# Nanobody edits against a heavy metal transport/detoxification protein

Target, a heavy metal transport/detoxification protein from Propionibacteriaceae: MKSKYVVTGMTCGHCVNHVTEEVSALPGVRKVKVKLDDGSMAITSAEPIDFDAIKAAVTEAGEDYQVQPA

Starting nanobody (the binder), numbered sequentially along the chain: QVQLVESGGGSVQAGGSLRLSCAASGKTYSINSYGWFRQAPGKEREGVAALNRRGTRTYYADSVKGRFTVSLDNAKNTVYLQMNSLKPEDTALYYCAAMVYYNYDLDDVEDYQYWGQGTQVTVSA

This is the structural model for those sequences.
Amino acid sequence: MKSKYVVTGMTCGHCVNHVTEEVSALPGVRKVKVKLDDGSMAITSAEPIDFDAIKAAVTEAGEDYQVQPA
Amino acid sequence: QVQLVESGGGSVQAGGSLRLSCAASGKTYSINSYGWFRQAPGKEREGVAALNRRGTRTYYADSVKGRFTVSLDNAKNTVYLQMNSLKPEDTALYYCAAMVYYNYDLDDVEDYQYWGQGTQVTVSA
């Protein structure tokens, strides 16, 4: 299952790493692609992931980051 | 862009040891995982050993478990493959590779975006 989001507030490659780390730790996540250029985030998972969990993970990576469904 | 340069290959007799190094340069902060792959003549490229950037997850092919150890020096952006108890069937061209996105499966060759030129390892009986 693939799901897509846009993450705002990331300004460097290290920001991308932090978002990737937090999102990849969510149960059932198999792949995470985060791009700095456009803020896109694609997640491959075994089951649908609650948006609140994704939002919490992105917030854990950086309190200034925001995420919306694409 | 990421550049990967392997070194440490060579010829050794069975039972011997070699240590491969892979120096990464460029946008190394973007790398999520490093992998070592190998390809023997007439065979498909196969995963040998891999680890994520934090070192909390590793992969080893069954044929190398207990003999090979992958490690990473983040300060030097250098990945190592310590190969002990080498066998003739380990003879291959060894490649270092880097994956920039997260994948739970570290051995999937299609998820690695950057590759070195390869270093030859030859193990004689």
């Amino acid at each position: 299952m693939k799901s897509k989001y846009v993450v705002t507030g990331m300004t460097c490659g290290h920001c991308v790493n932090h978002v990737t780390e937090e999102v990849s730790a969510l149960p059932g996540v198999r792949k995470v692609k985060v791009k700095l250029d456009d803020g896109s985030m694609a997640i491959t998972s075994a089951e649908p992931i609650d948006f609140d969990a994704i939002k919490a993970a992105v917030t854990e990576a950086g309190e200034d980051y925001q995420v919306q469904p694409a | 862009q990421v550049q990967l340069v392997e070194s440490g290959g060579g010829s050794v007799q069975a039972g011997g040891s070699l240590r491969l190094s892979c120096a990464a340069s460029g946008k190394t902060y973007s790398i999520n995982s490093y992998g070592w792959f190998r390809q023997a003549p007439g065979k498909e490229r196969e995963g040998v050993a891999a680890l994520n950037r934090r070192g909390t997850r590793t992969y080893y092919a069954d044929s190398v478990k207990g003999r090979f150890t992958v490690s990473l020096d983040n300060a030097k952006n250098t990945v190592y493959l310590q190969m002990n108890s080498l066998k003739p069937e380990d003879t291959a061209l060894y490649y270092c590779a880097a994956m920039v996105y997260y994948n739970y499966d570290l051995d999937d060759v299609e998820d690695y975006q950057y590759w070195g030129q390869g270093t030859q390892v030859t193990v004689s009986a």

All structures and binding effects were computed, and none was tested experimentally.

## R53→L, Y101→W and Y102→Q

Relative to the starting nanobody, the first template, R53→L, Y101→W and Y102→Q greatly weakened the predicted association. In the template, R53 in CDR2 grazed target N17, and Y101 in CDR3 lay against target K33. Y102 contacted target S24, R30, K31 and V32, forming a backbone hydrogen bond with the last. The variant could not be placed reliably on the target. Losing the broadly engaged ring at 102 was one plausible cause, and the template was kept.

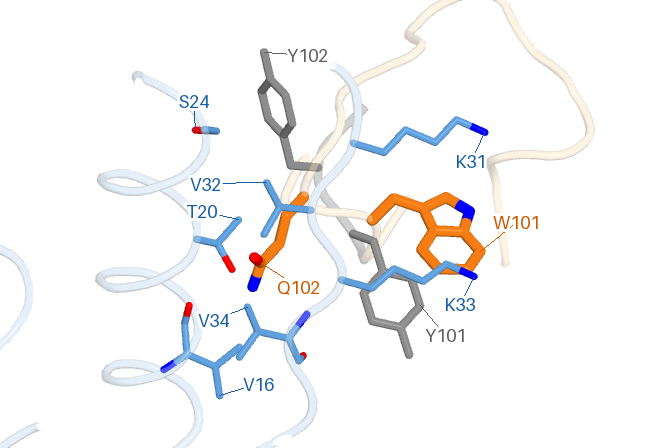
Y102→Q and Y101→W overlaid on the template's pose near target S24, K31, V32 and K33, with old side chains gray, new ones orange and target residues blue. In every panel, a dashed line is a polar contact in that particular model; only those that persist from model to model count as bonds in the text.

## N32→I, R53→F and Y102→E

Carrying N32→I, R53→F and Y102→E, the binder was predicted to be much weaker than the template. N32 in CDR1 and R53 had made only marginal contacts, with target T20 and N17 respectively. No dependable complex emerged. Glutamate at 102 may have been a poor substitute for a ring beside target V32, although no edit was isolated.

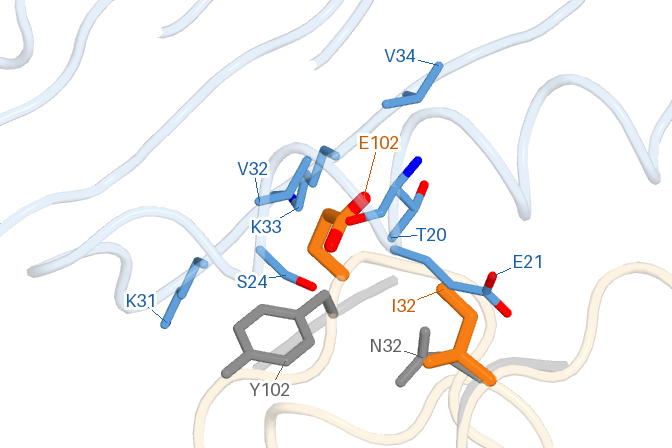
Y102→E and N32→I overlaid on the template's pose near target T20, S24 and V32.

## Y102→F

For predicted binding, Y102→F was beneficial. Phenylalanine retained the contacts with target S24, R30, K31 and V32 and the backbone hydrogen bond, suggesting that the ring sufficed without its hydroxyl. Elsewhere in CDR3, D108 gained a salt bridge with target K31, which may have contributed. This design became the template.

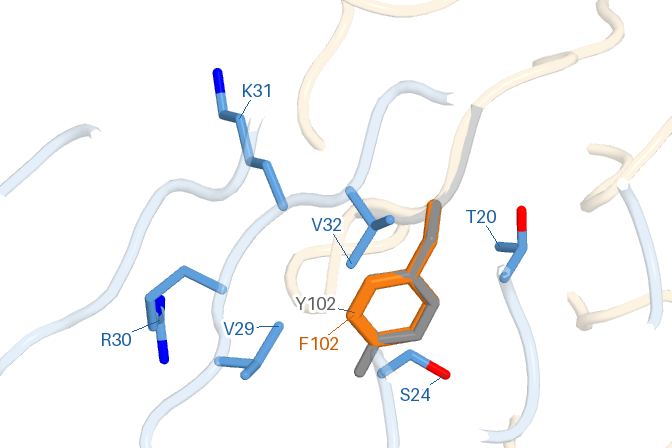
Y102→F beside target S24, R30, K31 and V32.

## D111→W

Compared with the template, the binder carrying D111→W showed a loss of predicted affinity. This CDR3 position exchanged a salt bridge with target K31 for packing against target K31 and K33. Binder N32 gained contacts with target N17 and T20, and R53 formed a salt bridge with target E21, but Y104 lost its backbone hydrogen bond to target R30. The losses apparently outweighed the gains, and the edit was set aside.

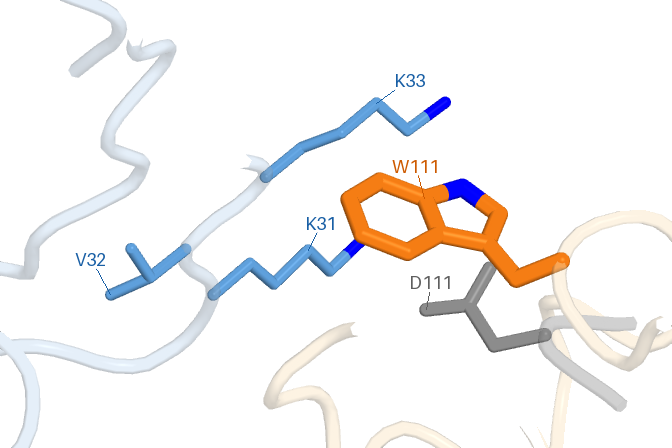
D111→W beside target K31, V32 and K33.

## Y101→R, F102→I and Y104→D

With Y101→R, F102→I and Y104→D, predicted affinity fell sharply, and the binding mode was uncertain. The edits removed the CDR3 rings that had rested against target K33, V32 and R30. Arginine also brought a positive charge toward the target's lysines, where repulsion could have added to the loss.

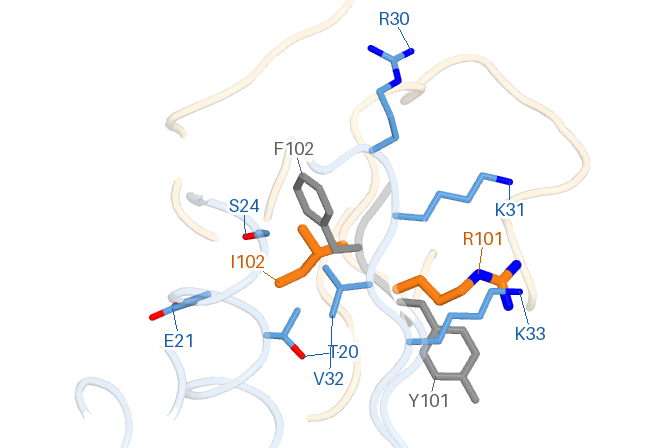
F102→I and Y101→R overlaid on the template's pose near target R30, K31, V32 and K33.

## Y29→F, Y104→L and D111→W

Relative to the template, Y29→F, Y104→L and D111→W strengthened the predicted association. In CDR1, F29 kept the contact with target G13 and the backbone hydrogen bond to target N17, and also reached target H14. L104 gave up the tyrosine's contacts with target R30. W111 again replaced a salt bridge with packing against target K31 and K33.

Elsewhere in the binder, N32 settled against target T20, R57 hydrogen-bonded to the backbone of target S24, and D105 moved its salt bridge from target R30 to K31. That shift may have compensated for the charge lost at 111. Since D111→W alone had been unfavorable, the gain appeared to depend on one or both accompanying edits. All three entered the template.

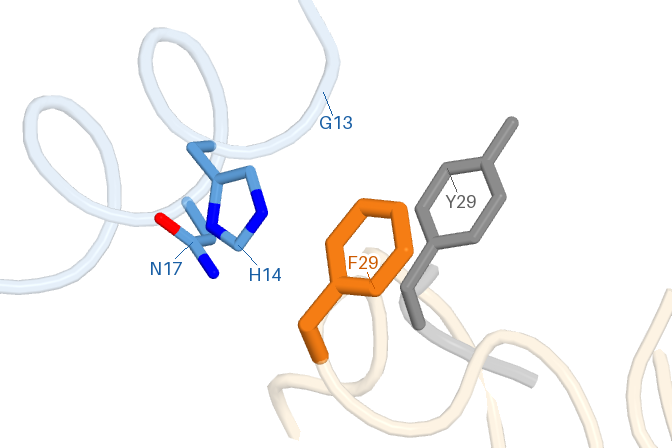
Y29→F beside target G13, H14 and N17.

## F102→Y

Carrying F102→Y, the binder was predicted to bind about as well as the template. Tyrosine made the same contacts with target S24, R30, K31 and V32, so phenylalanine's earlier advantage seemed to depend on the surrounding sequence. F102 was retained.

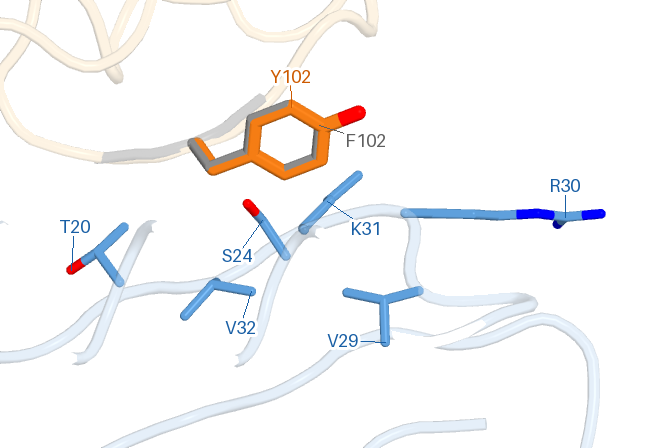
F102→Y beside target S24, R30, K31 and V32.

## M99→I, Y101→F and L104→D

For predicted binding, the CDR3 edits M99→I, Y101→F and L104→D were strongly detrimental, leaving no reliable complex. Of the replaced residues, only Y101 had consistently touched the target, at K33. Its hydroxyl may have mattered, or the other edits may have disturbed the loop's shape. The contacts did not distinguish these possibilities.

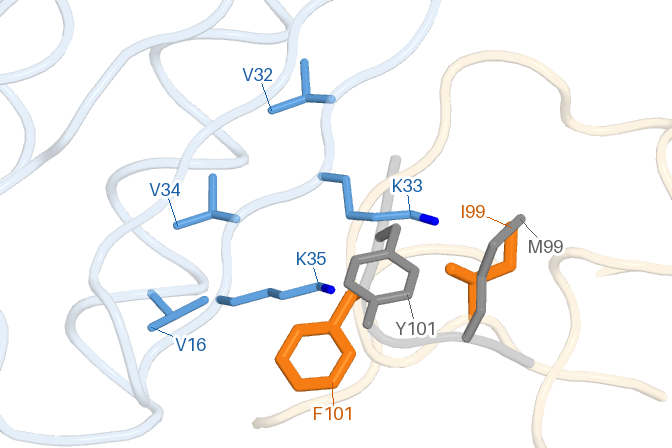
Y101→F and M99→I overlaid on the template's pose near target V32, K33 and V34.

## N32→L, F102→Y and L104→I

Compared with the template, the binder carrying N32→L, F102→Y and L104→I showed a large loss of predicted affinity. L32 still met target T20, and Y102 preserved that position's contacts. I104 regained packing and a backbone hydrogen bond with target R30, and D105 added a salt bridge there, while R57 lost its bond to target S24. These changes did not readily explain so large a drop. F102→Y alone had been neutral, which cast suspicion on the other edits or the combination.

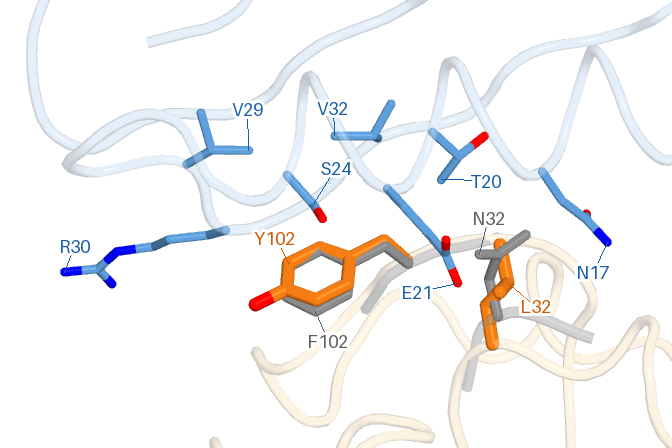
F102→Y and N32→L beside target N17, T20, S24 and V32.

## Y101→Q

With Y101→Q, predicted affinity dropped steeply. Glutamine still touched target K33, so the contact alone was insufficient. A tyrosine ring offers a flat face to a lysine's aliphatic chain and can attract its charge, which a flexible amide probably could not reproduce. Y101 stayed in the template.

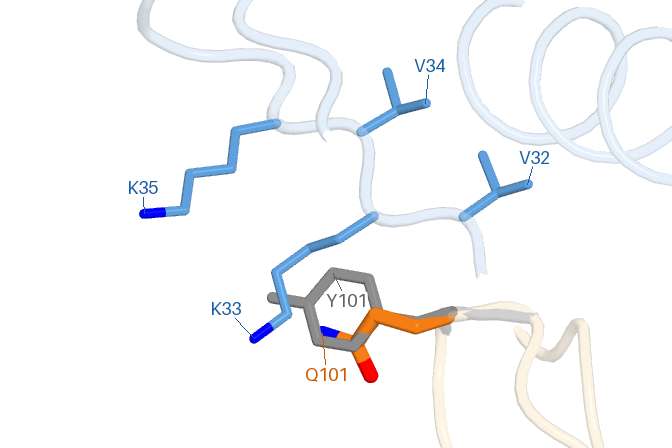
Y101→Q beside target V32, K33, V34 and K35.

## Y101→R, F102→T and D108→E

Relative to the template, Y101→R, F102→T and D108→E markedly weakened the predicted association, and no trustworthy placement was found. Glutamate preserved the charge that D108 had paired with target K31. The likelier cause was therefore removal of both rings from the target strand bearing V32 and K33.

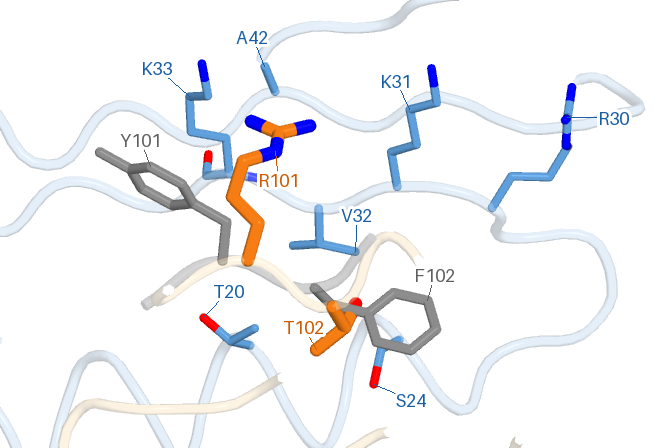
F102→T and Y101→R overlaid on the template's pose near target K31, V32 and K33.

## N32→I and T56→D

Carrying N32→I and T56→D, the binder was predicted to be stronger than the template. N32 had rested against target T20, whereas I32 spanned N17, T20 and E21 on the target helix. Its branched, nonpolar side chain plausibly fitted the carbon-rich parts of those residues. Position 56 in CDR2 made no persistent contact before or after, but nearby R54 gained a salt bridge with target E22. The edits' contributions were not separated, and both entered the template.

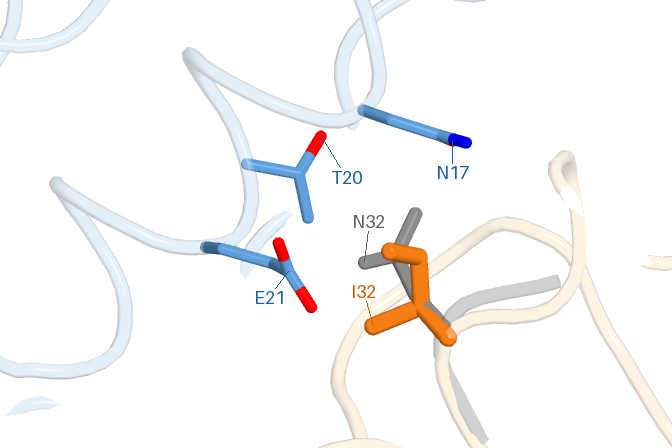
N32→I beside target N17, T20 and E21.

## R57→I, F102→Y and L104→G

For predicted binding, R57→I, F102→Y and L104→G were highly detrimental, and the binder's position was unresolved. R57 in CDR2 had hydrogen-bonded to the backbone of target S24 and V29, which an isoleucine side chain cannot do. L104 had only brushed target R30, but glycine may have loosened CDR3.

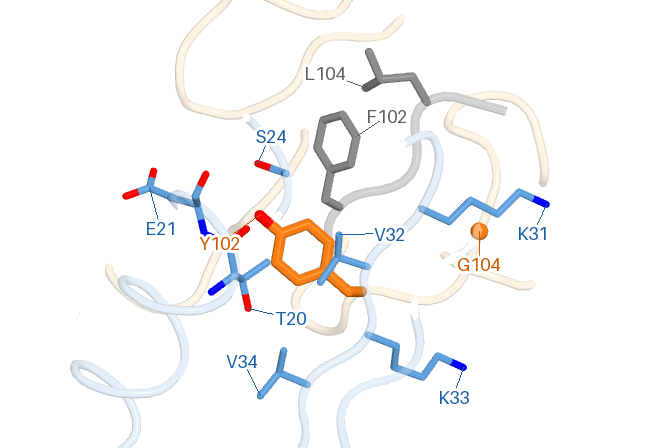
F102→Y and L104→G overlaid on the template's pose near target S24, K31 and V32.

## I32→F, R54→V and L104→I

Compared with the template, the binder carrying I32→F, R54→V and L104→I showed a severe loss of predicted affinity and no well-defined complex. Valine removed the charge that had paired R54 with target E22. Phenylalanine may also have been too bulky where I32 had met target N17, T20 and E21. Position 104 had little contact to lose.

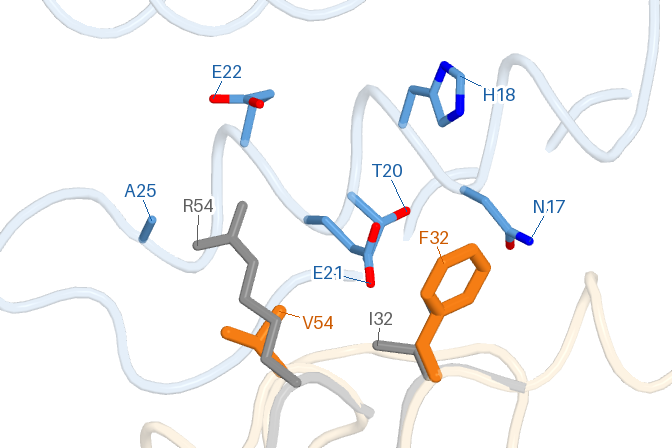
I32→F and R54→V overlaid on the template's pose near target N17, T20, E21 and E22.

## F29→I, F102→Y and N103→R

With F29→I, F102→Y and N103→R, predicted affinity declined greatly, and the modeled placement was unreliable. Isoleucine removed the ring that had rested against target H14. N103 in CDR3 had contacted target K31, so arginine there risked repulsion. Either was a likelier cause than the previously tolerated F102→Y.

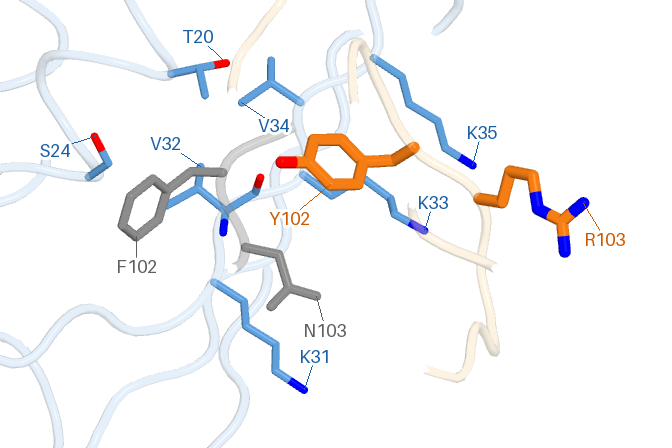
F102→Y and N103→R overlaid on the template's pose near target K31, V32 and K33.

## Y101→I, F102→W and N103→Y

Relative to the template, Y101→I, F102→W and N103→Y greatly weakened the predicted association, leaving no convincing bound arrangement. The ring beside target K33 was lost, and larger side chains at 102 and 103 may have crowded the backbone pairing with target V32 and the contact with target K31.

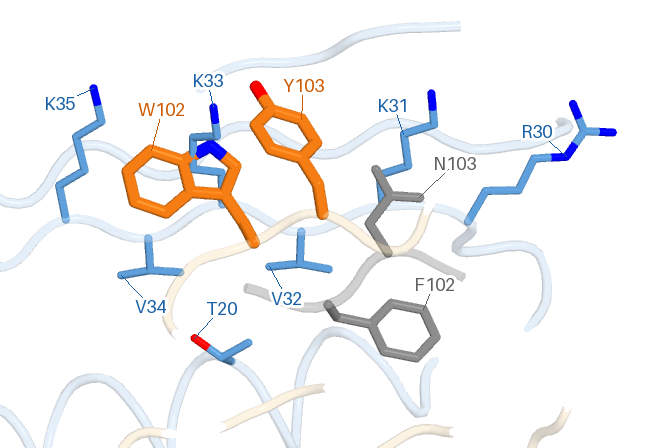
F102→W and N103→Y overlaid on the template's pose near target R30, K31, V32 and K33.

## R54→H and D108→Y

Carrying R54→H and D108→Y, the binder was predicted to be much weaker than the template. H54 hydrogen-bonded to target E21 in place of the salt bridge with E22. Y108 traded its salt bridge with target K31 for packing there and a hydrogen bond to target K2. Binder D105 and D107 gained salt bridges with target R30 and K31 respectively, but these apparently did not replace the original charge pairs. The template was kept.

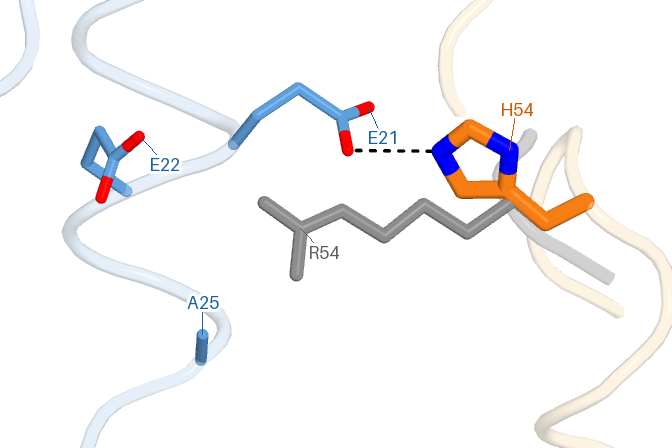
R54→H beside target E21, E22 and A25.

## Final design and target preferences

The best design carried Y29→F, N32→I, T56→D, Y102→F, Y104→L and D111→W. It had a confidently modeled interface and was predicted to bind far better than the starting nanobody.

Final sequence: QVQLVESGGGSVQAGGSLRLSCAASGKTFSIISYGWFRQAPGKEREGVAALNRRGDRTYYADSVKGRFTVSLDNAKNTVYLQMNSLKPEDTALYYCAAMVYFNLDLDDVEWYQYWGQGTQVTVSA

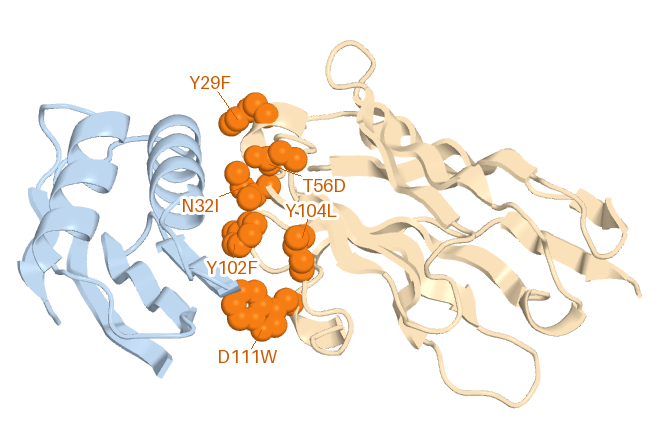
The final complex, with the target pale blue, the binder pale orange and side chains differing from the start shown as orange spheres.

Along the target's R30–K33 strand, the predictions favored tyrosine at binder position 101, against K33, and phenylalanine or tyrosine at 102, with its backbone bonded to V32. Target K31 was met by binder N103 and the acidic D105 and D108. W111 covered target K31 and K33, but was favored only together with F29 and L104.

Along the target helix, the favored design placed an aromatic F29 against H14 and a branched, nonpolar I32 against N17, T20 and E21. Binder R54 supplied a positive charge for target E22, and R57 donated hydrogen bonds to the backbone of target S24 and V29.

The predictions argued against replacing Y101, using residues other than phenylalanine or tyrosine at 102, adding positive charge near the target's lysines, or removing the charges at 54, 57 and 108. Of these, only the warning about Y101 was supported by a single edit, and the rest were inferred from combinations.